# Designing a nanobody against ribosomal protein bS20

The target was bS20, a protein of the small bacterial ribosomal subunit, here from the Terrabacteria group. The site lay mainly on its helices, where alanines alternated with charged and polar residues, and extended into a neighbouring loop.

Target sequence: MPQRAHMEKHLRQTRKRTLRNRTRRRDMKEAVRAVVEAAQAGNADAVKGALPQAQQAIDKAARHGIIHPNTAGRRKSRLVARVRRMLEQE

Starting nanobody: QVQLQESGGGLVQAGGSLRLSCKASGIIFRLYFFTWYRQAPGKERELVALISASGSRVTVDSVKGRFTISRDNVQNTVYLEMNNLKPEDTAVYYCNAAKKGSRGQYWGQGTQVTVSS

Structure prediction before any mutation:
Amino acid sequence: MPQRAHMEKHLRQTRKRTLRNRTRRRDMKEAVRAVVEAAQAGNADAVKGALPQAQQAIDKAARHGIIHPNTAGRRKSRLVARVRRMLEQE
Amino acid sequence: QVQLQESGGGLVQAGGSLRLSCKASGIIFRLYFFTWYRQAPGKERELVALISASGSRVTVDSVKGRFTISRDNVQNTVYLEMNNLKPEDTAVYYCNAAKKGSRGQYWGQGTQVTVSS
């Protein structure tokens, strides 16, 4: 009896973590895409305003183990370089 | 001739809700990236939320969970749904449109939002 209740609690907790992580991954991808699209539209002010939100989403994904912490730094650097290049080609 | 027309602003009590609309004409709406900005008295204009042509969205931390940006490509309208409004949300709200390969951006004239305590 106690072992079954303990197992059921673990399954519920695992499902919650999986859903939260899926949401965090989606939020990161959406924020990055939106900043890139703002840069493609030549909207430097929108990029300036939204870039911190994308960087926060990348950092949050790293904190929760969705991406490796070493990857977070690289992704942020590549994002900044990419959007800067797009705005300069304007 | 491109026009962006904001509407839906007004006076509301703290905790209340408003929905701002930005109706666009003179453009191929689905190609455009839209941004809501706001400017409070004595402050710099700040980004609130944006929505890309593909529907990707960003909302700033100060309004995250309370404001939702959306678009209707049939009605050529962008919305900002504002819930649980606070006095610090008091500002003029501006709609902005831009697209890839365009030289200029288009701005609406703004709509006043006033939140009383």

Residues are numbered sequentially along each chain, without an antibody numbering scheme. All structures and outcomes came from computation, and no affinity was measured. Each variant was built on and compared with the reference, the best design up to that point.

## CDR1 and CDR2 around the target's Glu37

The first variant changed threonine 35 to leucine and serine 54 to histidine, and it ranked worse. Leu35, in CDR1, packed on the target's Ala46, which threonine had only grazed, but the binder's Phe33 and Leu47 lost their packing there. In CDR2, His54 exchanged serine's hydrogen bond to target Glu37 for one to target Arg33. A hydroxyl suits a carboxylate, so this may have been a poor trade.

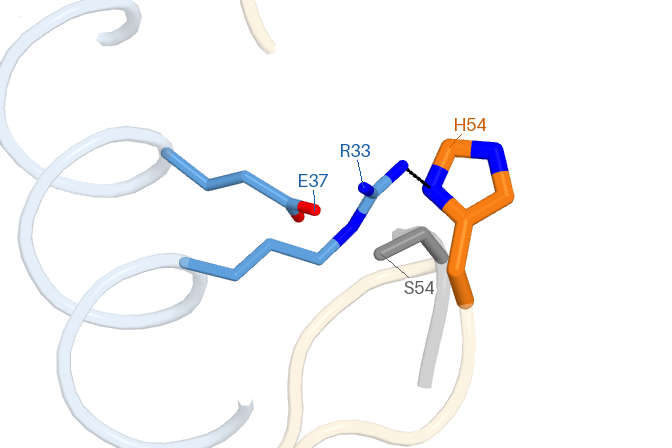
Serine 54 to histidine near target Arg33 and Glu37, with the old side chain gray, the new one orange and target residues blue. The close-ups each come from a single predicted structure, whose polar contacts are dashed; the text counts only contacts that most of the models share.

Predicted binding was weaker with serine 54 to threonine and serine 56 to leucine. Thr54 kept the bond to target Glu37. Leu56 still lay against the target's Glu30 and Arg33 but no longer against Ala34, and the binder's Arg57 lost its backbone hydrogen bond to Glu30. Leucine may have been too bulky to let CDR2 settle against the helix.

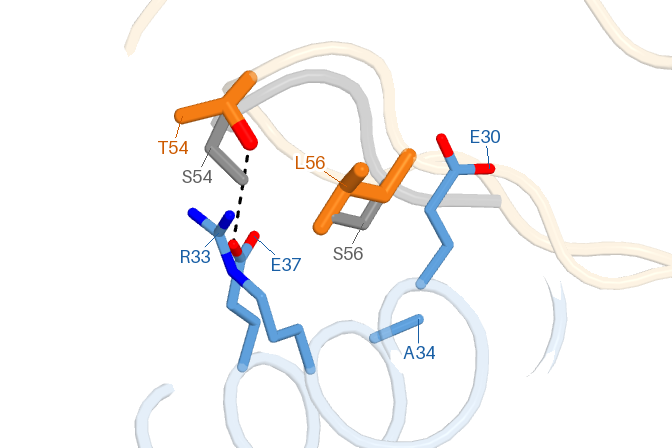
Serine 54 to threonine and serine 56 to leucine, with target Glu30, Arg33, Ala34 and Glu37.

Phenylalanine 33 to tyrosine, combined with asparagine 96 to arginine, ranked far worse. Phe33 had rested on the target's Glu37, Ala38 and Ala46, while Asn96 in CDR3 had hydrogen-bonded to target Asn43. The variant could not be placed reliably, so there were no new contacts to interpret.

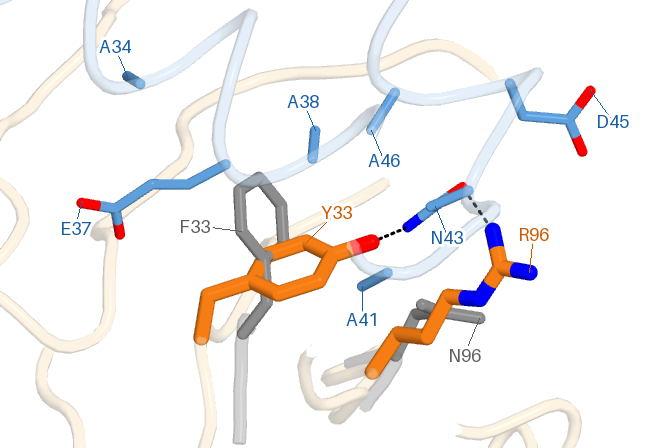
Phenylalanine 33 to tyrosine and asparagine 96 to arginine, with target Glu37, Ala38, Asn43 and Ala46.

Phenylalanine 33 to tyrosine was next joined by serine 54 to valine and serine 56 to arginine, and predicted binding was much weaker. Again the binding mode was uncertain. Valine could not replace serine's hydrogen bond to target Glu37, and arginine brought a long, positive side chain near target Arg33. Either could have contributed.

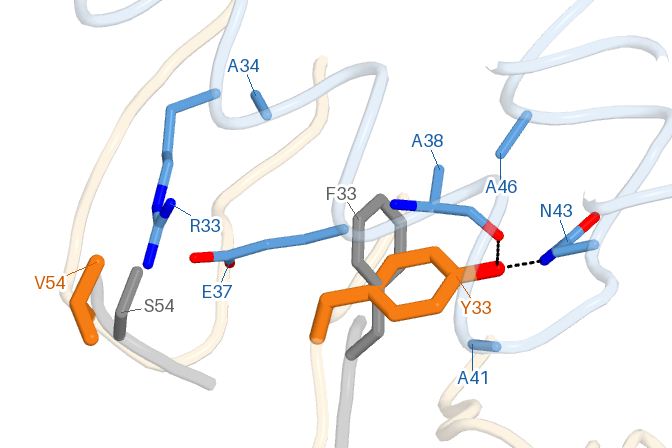
Phenylalanine 33 to tyrosine and serine 54 to valine, with target Arg33, Glu37, Ala38 and Ala46.

A variant carrying serine 52 to glutamate, valine 58 to alanine and lysine 100 to valine also ranked far worse, with no dependable pose. On the target, Ser52 had bonded to Glu37, Val58 had covered Ala31, Ala50 and Gln53, and Lys100 had leaned on Gln40. Repulsion between two glutamates and lost nonpolar packing at position 58 were both plausible causes.

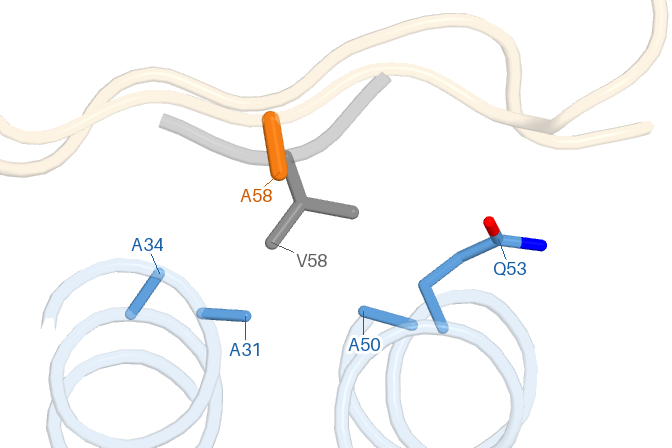
Valine 58 to alanine, overlaid on the earlier design's pose, with target Ala31, Ala34, Ala50 and Gln53.

Phenylalanine 33 to isoleucine with serine 102 to glycine left the ranking essentially unchanged. Ile33 packed only on target Glu37, and Gly102 just brushed target Ala41. Elsewhere, the binder's Leu50 reached target Ala34, and the backbones of its Ala53 and Gly101 bonded to target Glu37 and Gln40, respectively. These gains may have offset the lost packing, and the aromatic ring appeared dispensable.

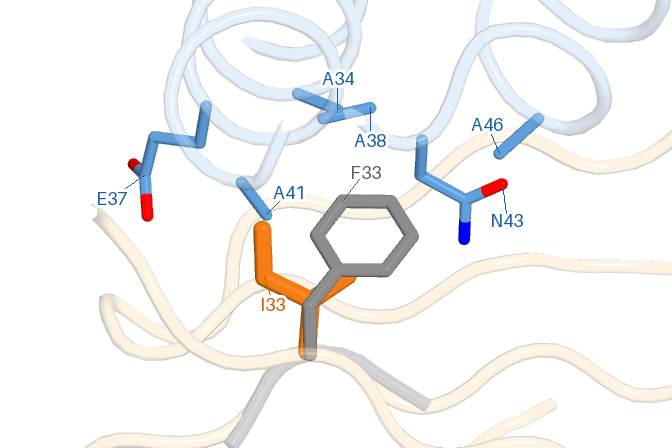
Phenylalanine 33 to isoleucine, with target Glu37, Ala38, Ala41 and Ala46.

With phenylalanine 33 to tryptophan and serine 54 to lysine, predicted binding became much weaker. No trustworthy complex emerged. Lysine could in principle have paired with target Glu37, but both substitutions added bulk around that residue, where room may have been limited.

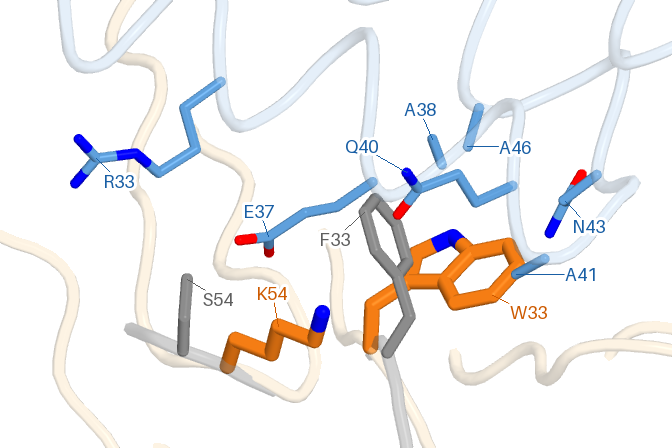
Phenylalanine 33 to tryptophan and serine 54 to lysine, with target Arg33, Glu37, Ala38 and Ala46.

## The helical face and its margins

Changing leucine 50 to methionine and serine 102 to lysine gave a worse ranking. Met50, in CDR2, packed on the target's Ala34, Val35 and Ala50, a surface leucine had scarcely reached. Lys102 made only glancing contacts near target Ala41 and the C-terminus. The binder's Arg57 again lost its backbone bond to target Glu30, suggesting that extra packing could come at the expense of the loop's fit.

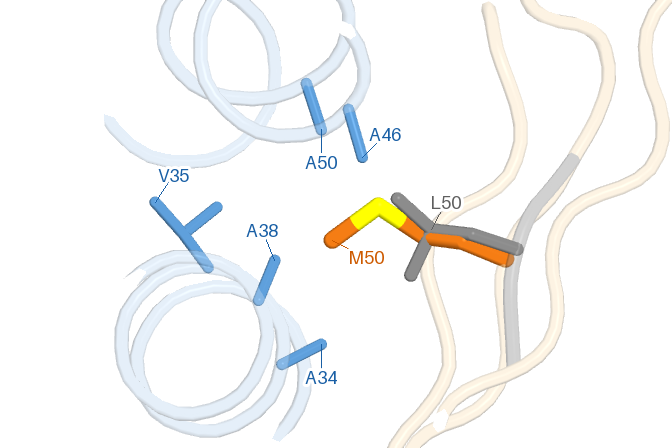
Leucine 50 to methionine, with target Ala34, Val35, Ala46 and Ala50.

The combination of phenylalanine 33 to tyrosine, serine 54 to glutamate and glutamine 105 to aspartate ranked far worse. Its placement was unresolved. Gln105 had been only loosely associated with target Gly42 and Asn43, whereas Glu54 put an acid in place of a hydrogen-bond donor to target Glu37. All the Tyr33 variants had now fared badly, although tyrosine was never tested alone.

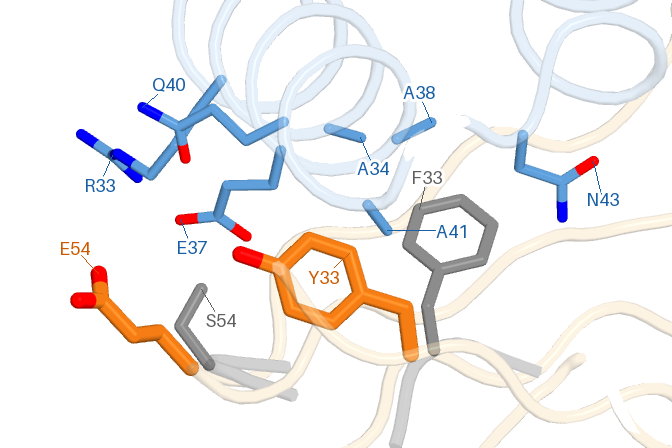
Phenylalanine 33 to tyrosine and serine 54 to glutamate, with target Arg33, Glu37, Ala38 and Ala41.

Serine 52 to methionine and serine 54 to leucine weakened predicted binding. Met52 spread over the target's Arg33, Ala34 and Glu37, while Leu54 found no stable partner. Both hydroxyl bonds to Glu37 were gone, and the binder's Ser56 lost its packing on Arg33 and Ala34. A new salt bridge from binder Glu44 to target Lys48 apparently did not compensate.

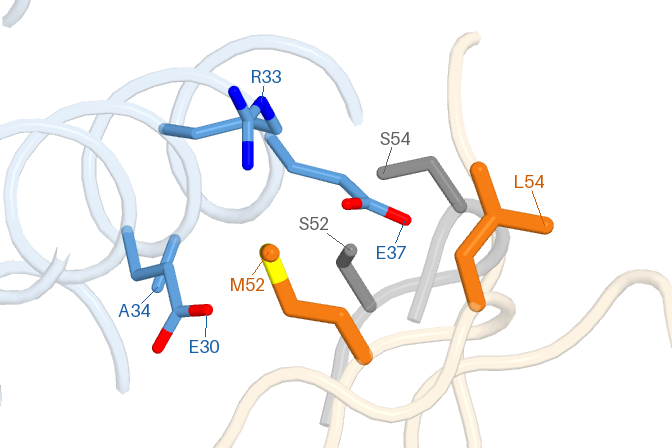
Serine 52 to methionine and serine 54 to leucine, with target Glu30, Arg33, Ala34 and Glu37.

Valine 58 to isoleucine with lysine 100 to arginine ranked better and became the reference. Ile58 kept valine's contacts with the target's Ala31, Ala50 and Gln53 and added Ala34. Arg100 packed on target Gln40, as lysine had. Alanines leave shallow nonpolar hollows on a helix, and one extra carbon plausibly filled this one better, though the two substitutions were not separated.

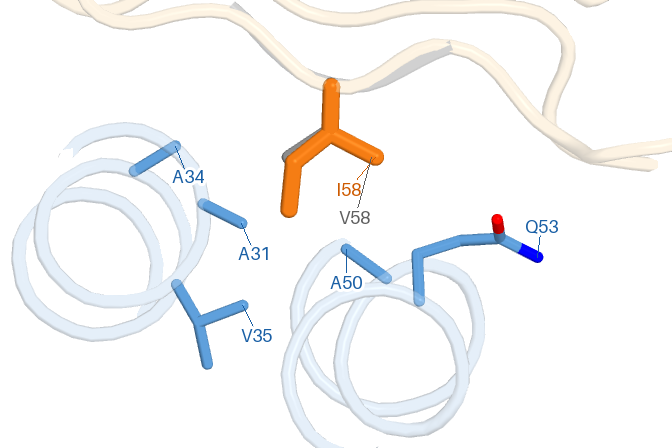
Valine 58 to isoleucine, with target Ala31, Ala34, Ala50 and Gln53.

## CDR2 along the stretch from Glu30 to Glu37 of the target

Predicted binding grew stronger with serine 52 to alanine and glycine 55 to histidine, and both were carried forward. Ala52 gave up serine's hydrogen bond to target Glu37 but still packed against it. His55, like glycine, hardly met target Glu30. The contacts did not explain the gain, but they showed that the bond from position 52 was not essential.

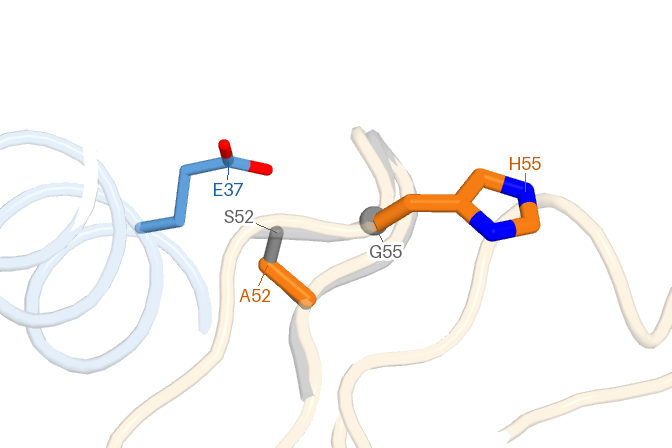
Serine 52 to alanine and glycine 55 to histidine, with target Glu37.

Serine 56 to aspartate, together with lysine 99 to threonine, ranked worse. Asp56 formed a salt bridge with target Arg33 but also sat close to target Glu30, so repulsion may have cancelled the attraction. Thr99 remained peripheral, near target Ala41. In the framework, the binder's Tyr37 lost contacts with target Asn43 and Asp45, and its Arg45 lost a salt bridge to Asp45.

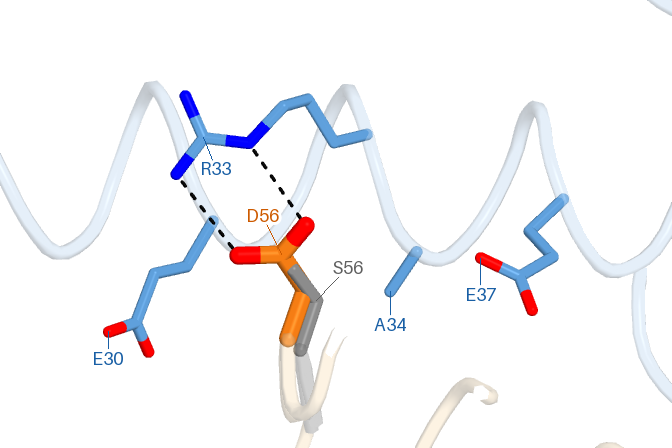
Serine 56 to aspartate, with target Glu30, Arg33, Ala34 and Glu37.

Leucine 50 to methionine, isoleucine 58 to tyrosine and glutamine 105 to histidine made predicted binding much weaker. Met50 gained packing on target alanines, and His105 bonded to the backbone of target Gly42. Tyr58 bonded to the backbone of target Gly49 but no longer packed on Ala31 or Ala34. Hydrogen bonds from binder Tyr37 to target Ala46 and from the binder's Arg57 backbone to target Glu30 disappeared, perhaps because the larger side chains shifted the nanobody.

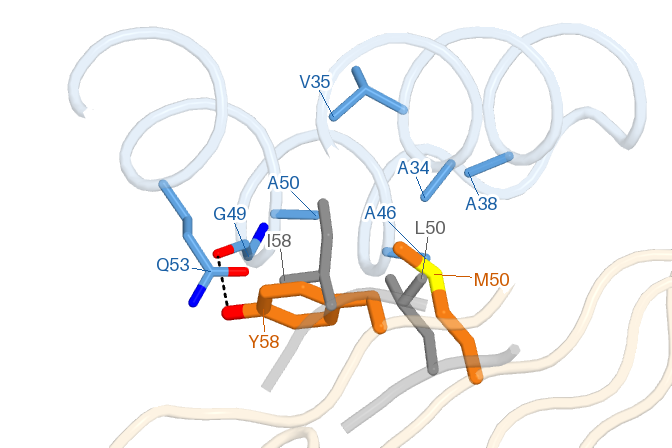
Isoleucine 58 to tyrosine and leucine 50 to methionine, with target Ala34, Ala38, Gly49, Ala50 and Gln53.

A far worse ranking followed serine 56 to glycine and arginine 57 to lysine. Glycine lost serine's packing on target Arg33 and Ala34. Lysine retained the positive charge, yet made neither arginine's salt bridge nor its backbone bond to target Glu30. Binder Asn96 also let go of target Asn43. Keeping the charge was not enough, and glycine's flexibility may have loosened the loop.

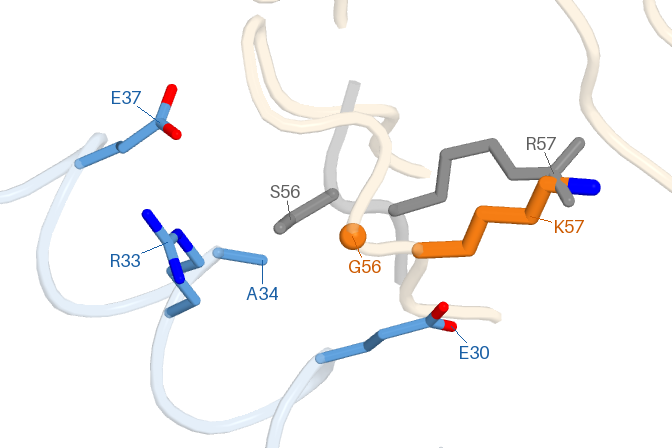
Serine 56 to glycine and arginine 57 to lysine, with target Glu30, Arg33, Ala34 and Glu37.

## From the target's helices to its Asn43 loop

The variant with phenylalanine 33 to valine, serine 56 to alanine and lysine 99 to arginine ranked better and replaced the reference. Val33 held the target's Glu37 and Ala41 while releasing Ala38. Ala56 added target Glu30 to its packing on Arg33 and Ala34, and Arg99 stayed at the margin. As with Ile33 earlier, binder Leu50 reached target Ala34 and the backbone of binder Ala53 bonded to target Glu37. Compact side chains may have allowed a closer approach, although no single substitution could be credited.

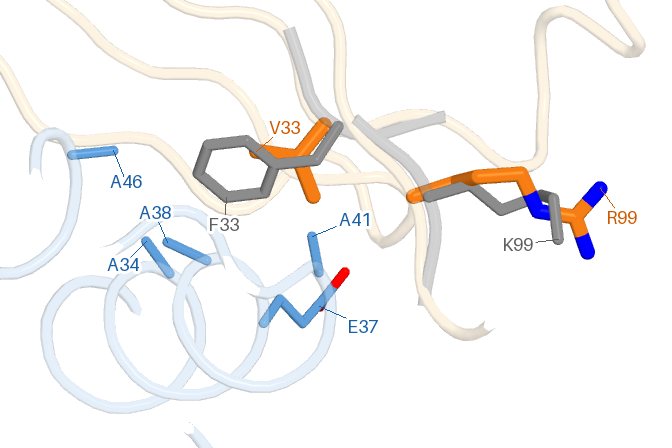
Phenylalanine 33 to valine and lysine 99 to arginine, with target Glu37, Ala38, Ala41 and Ala46.

Valine 33 to histidine and serine 54 to arginine gave weaker predicted binding. His33 left target Glu37 and Ala41 for Ala38 and Asn43, hydrogen-bonding to Asn43 while binder Asn96 lost its own bond there. Ser54 had by then held Glu37 through both side chain and backbone, and Arg54 kept neither bond despite its complementary charge. Framework bonds from binder Asp61 to target Gln56 and from binder Lys64 to target Gln53 were also lost.

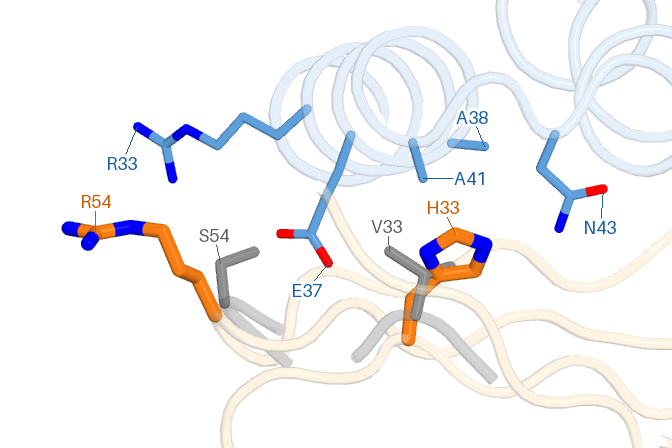
Valine 33 to histidine and serine 54 to arginine, with target Glu37, Ala38, Ala41 and Asn43.

Arginine 100 to proline and arginine 103 to lysine made no appreciable difference to predicted binding, so the reference stayed. Pro100 packed on target Gln40 and also Ala41, while Lys103, like arginine, only skimmed target Glu90. This part of CDR3 seemed tolerant, with no evident need for a charge at position 100.

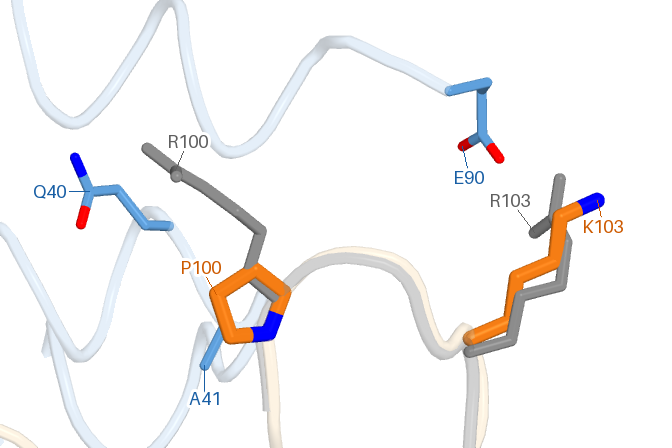
Arginine 100 to proline and arginine 103 to lysine, with target Gln40, Ala41 and Glu90.

Serine 54 to tyrosine with isoleucine 58 to leucine ranked far worse. Tyrosine lost both hydrogen bonds to target Glu37, its hydroxyl probably lying too far from the backbone to stand in for serine's. Leucine, the same size as isoleucine but branched differently, lost target Ala34. The binder's Ala56 also stopped packing on target Glu30.

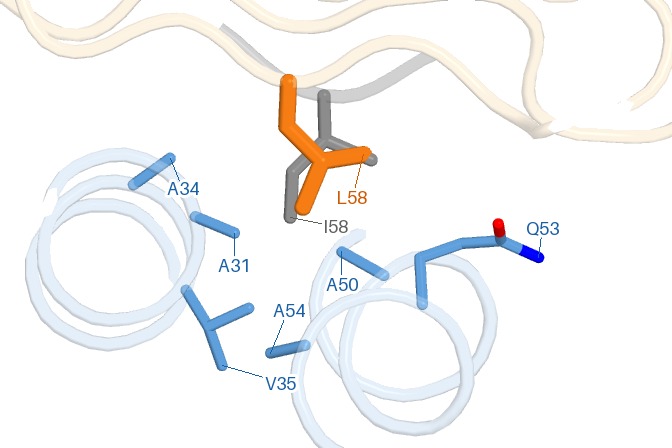
Isoleucine 58 to leucine, with target Ala31, Ala34, Ala50 and Gln53.

## What the target asked of a binder

The best design was the variant that introduced Val33, Ala56 and Arg99, on top of Ile58, Arg100, Ala52 and His55. It ranked far better than the starting nanobody, and its interface was predicted with confidence.

Final nanobody: QVQLQESGGGLVQAGGSLRLSCKASGIIFRLYVFTWYRQAPGKERELVALIAASHARITVDSVKGRFTISRDNVQNTVYLEMNNLKPEDTAVYYCNAARRGSRGQYWGQGTQVTVSS

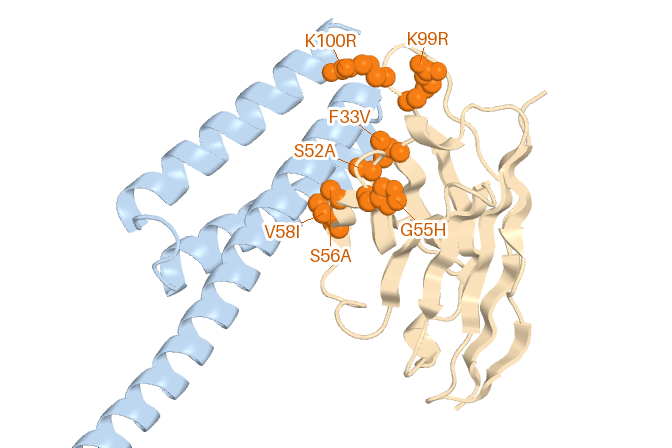
The final complex, with the target pale blue, the binder pale orange and side chains that differ from the start as orange spheres.

The predictions favored a close fit centred on CDR2, though position-level lessons were inferences because substitutions always came in groups. The binder's Ser54 and the backbone of Ala53 held target Glu37, and every variant replacing that serine ranked lower. Arg57 secured target Glu30, and Ile58 filled the patch formed by target Ala31, Ala34, Ala50 and Gln53. Small nonpolar side chains suited binder positions 33, 52 and 56. Around this core, binder Tyr37 and Leu47 met target Ala46, Asp61 and Lys64 bonded to target Gln56 and Gln53, and Asn96 and Gln105 bonded to target Asn43.

The predictions disfavored tyrosine, tryptophan or histidine at binder position 33, methionine at 50, bulky or charged residues at 52, 54 and 56, and alanine, leucine or tyrosine at 58. Above all, they argued against gaining a new contact at the cost of the hydrogen bonds from Ser54 to the target's Glu37 and from Arg57 to its Glu30.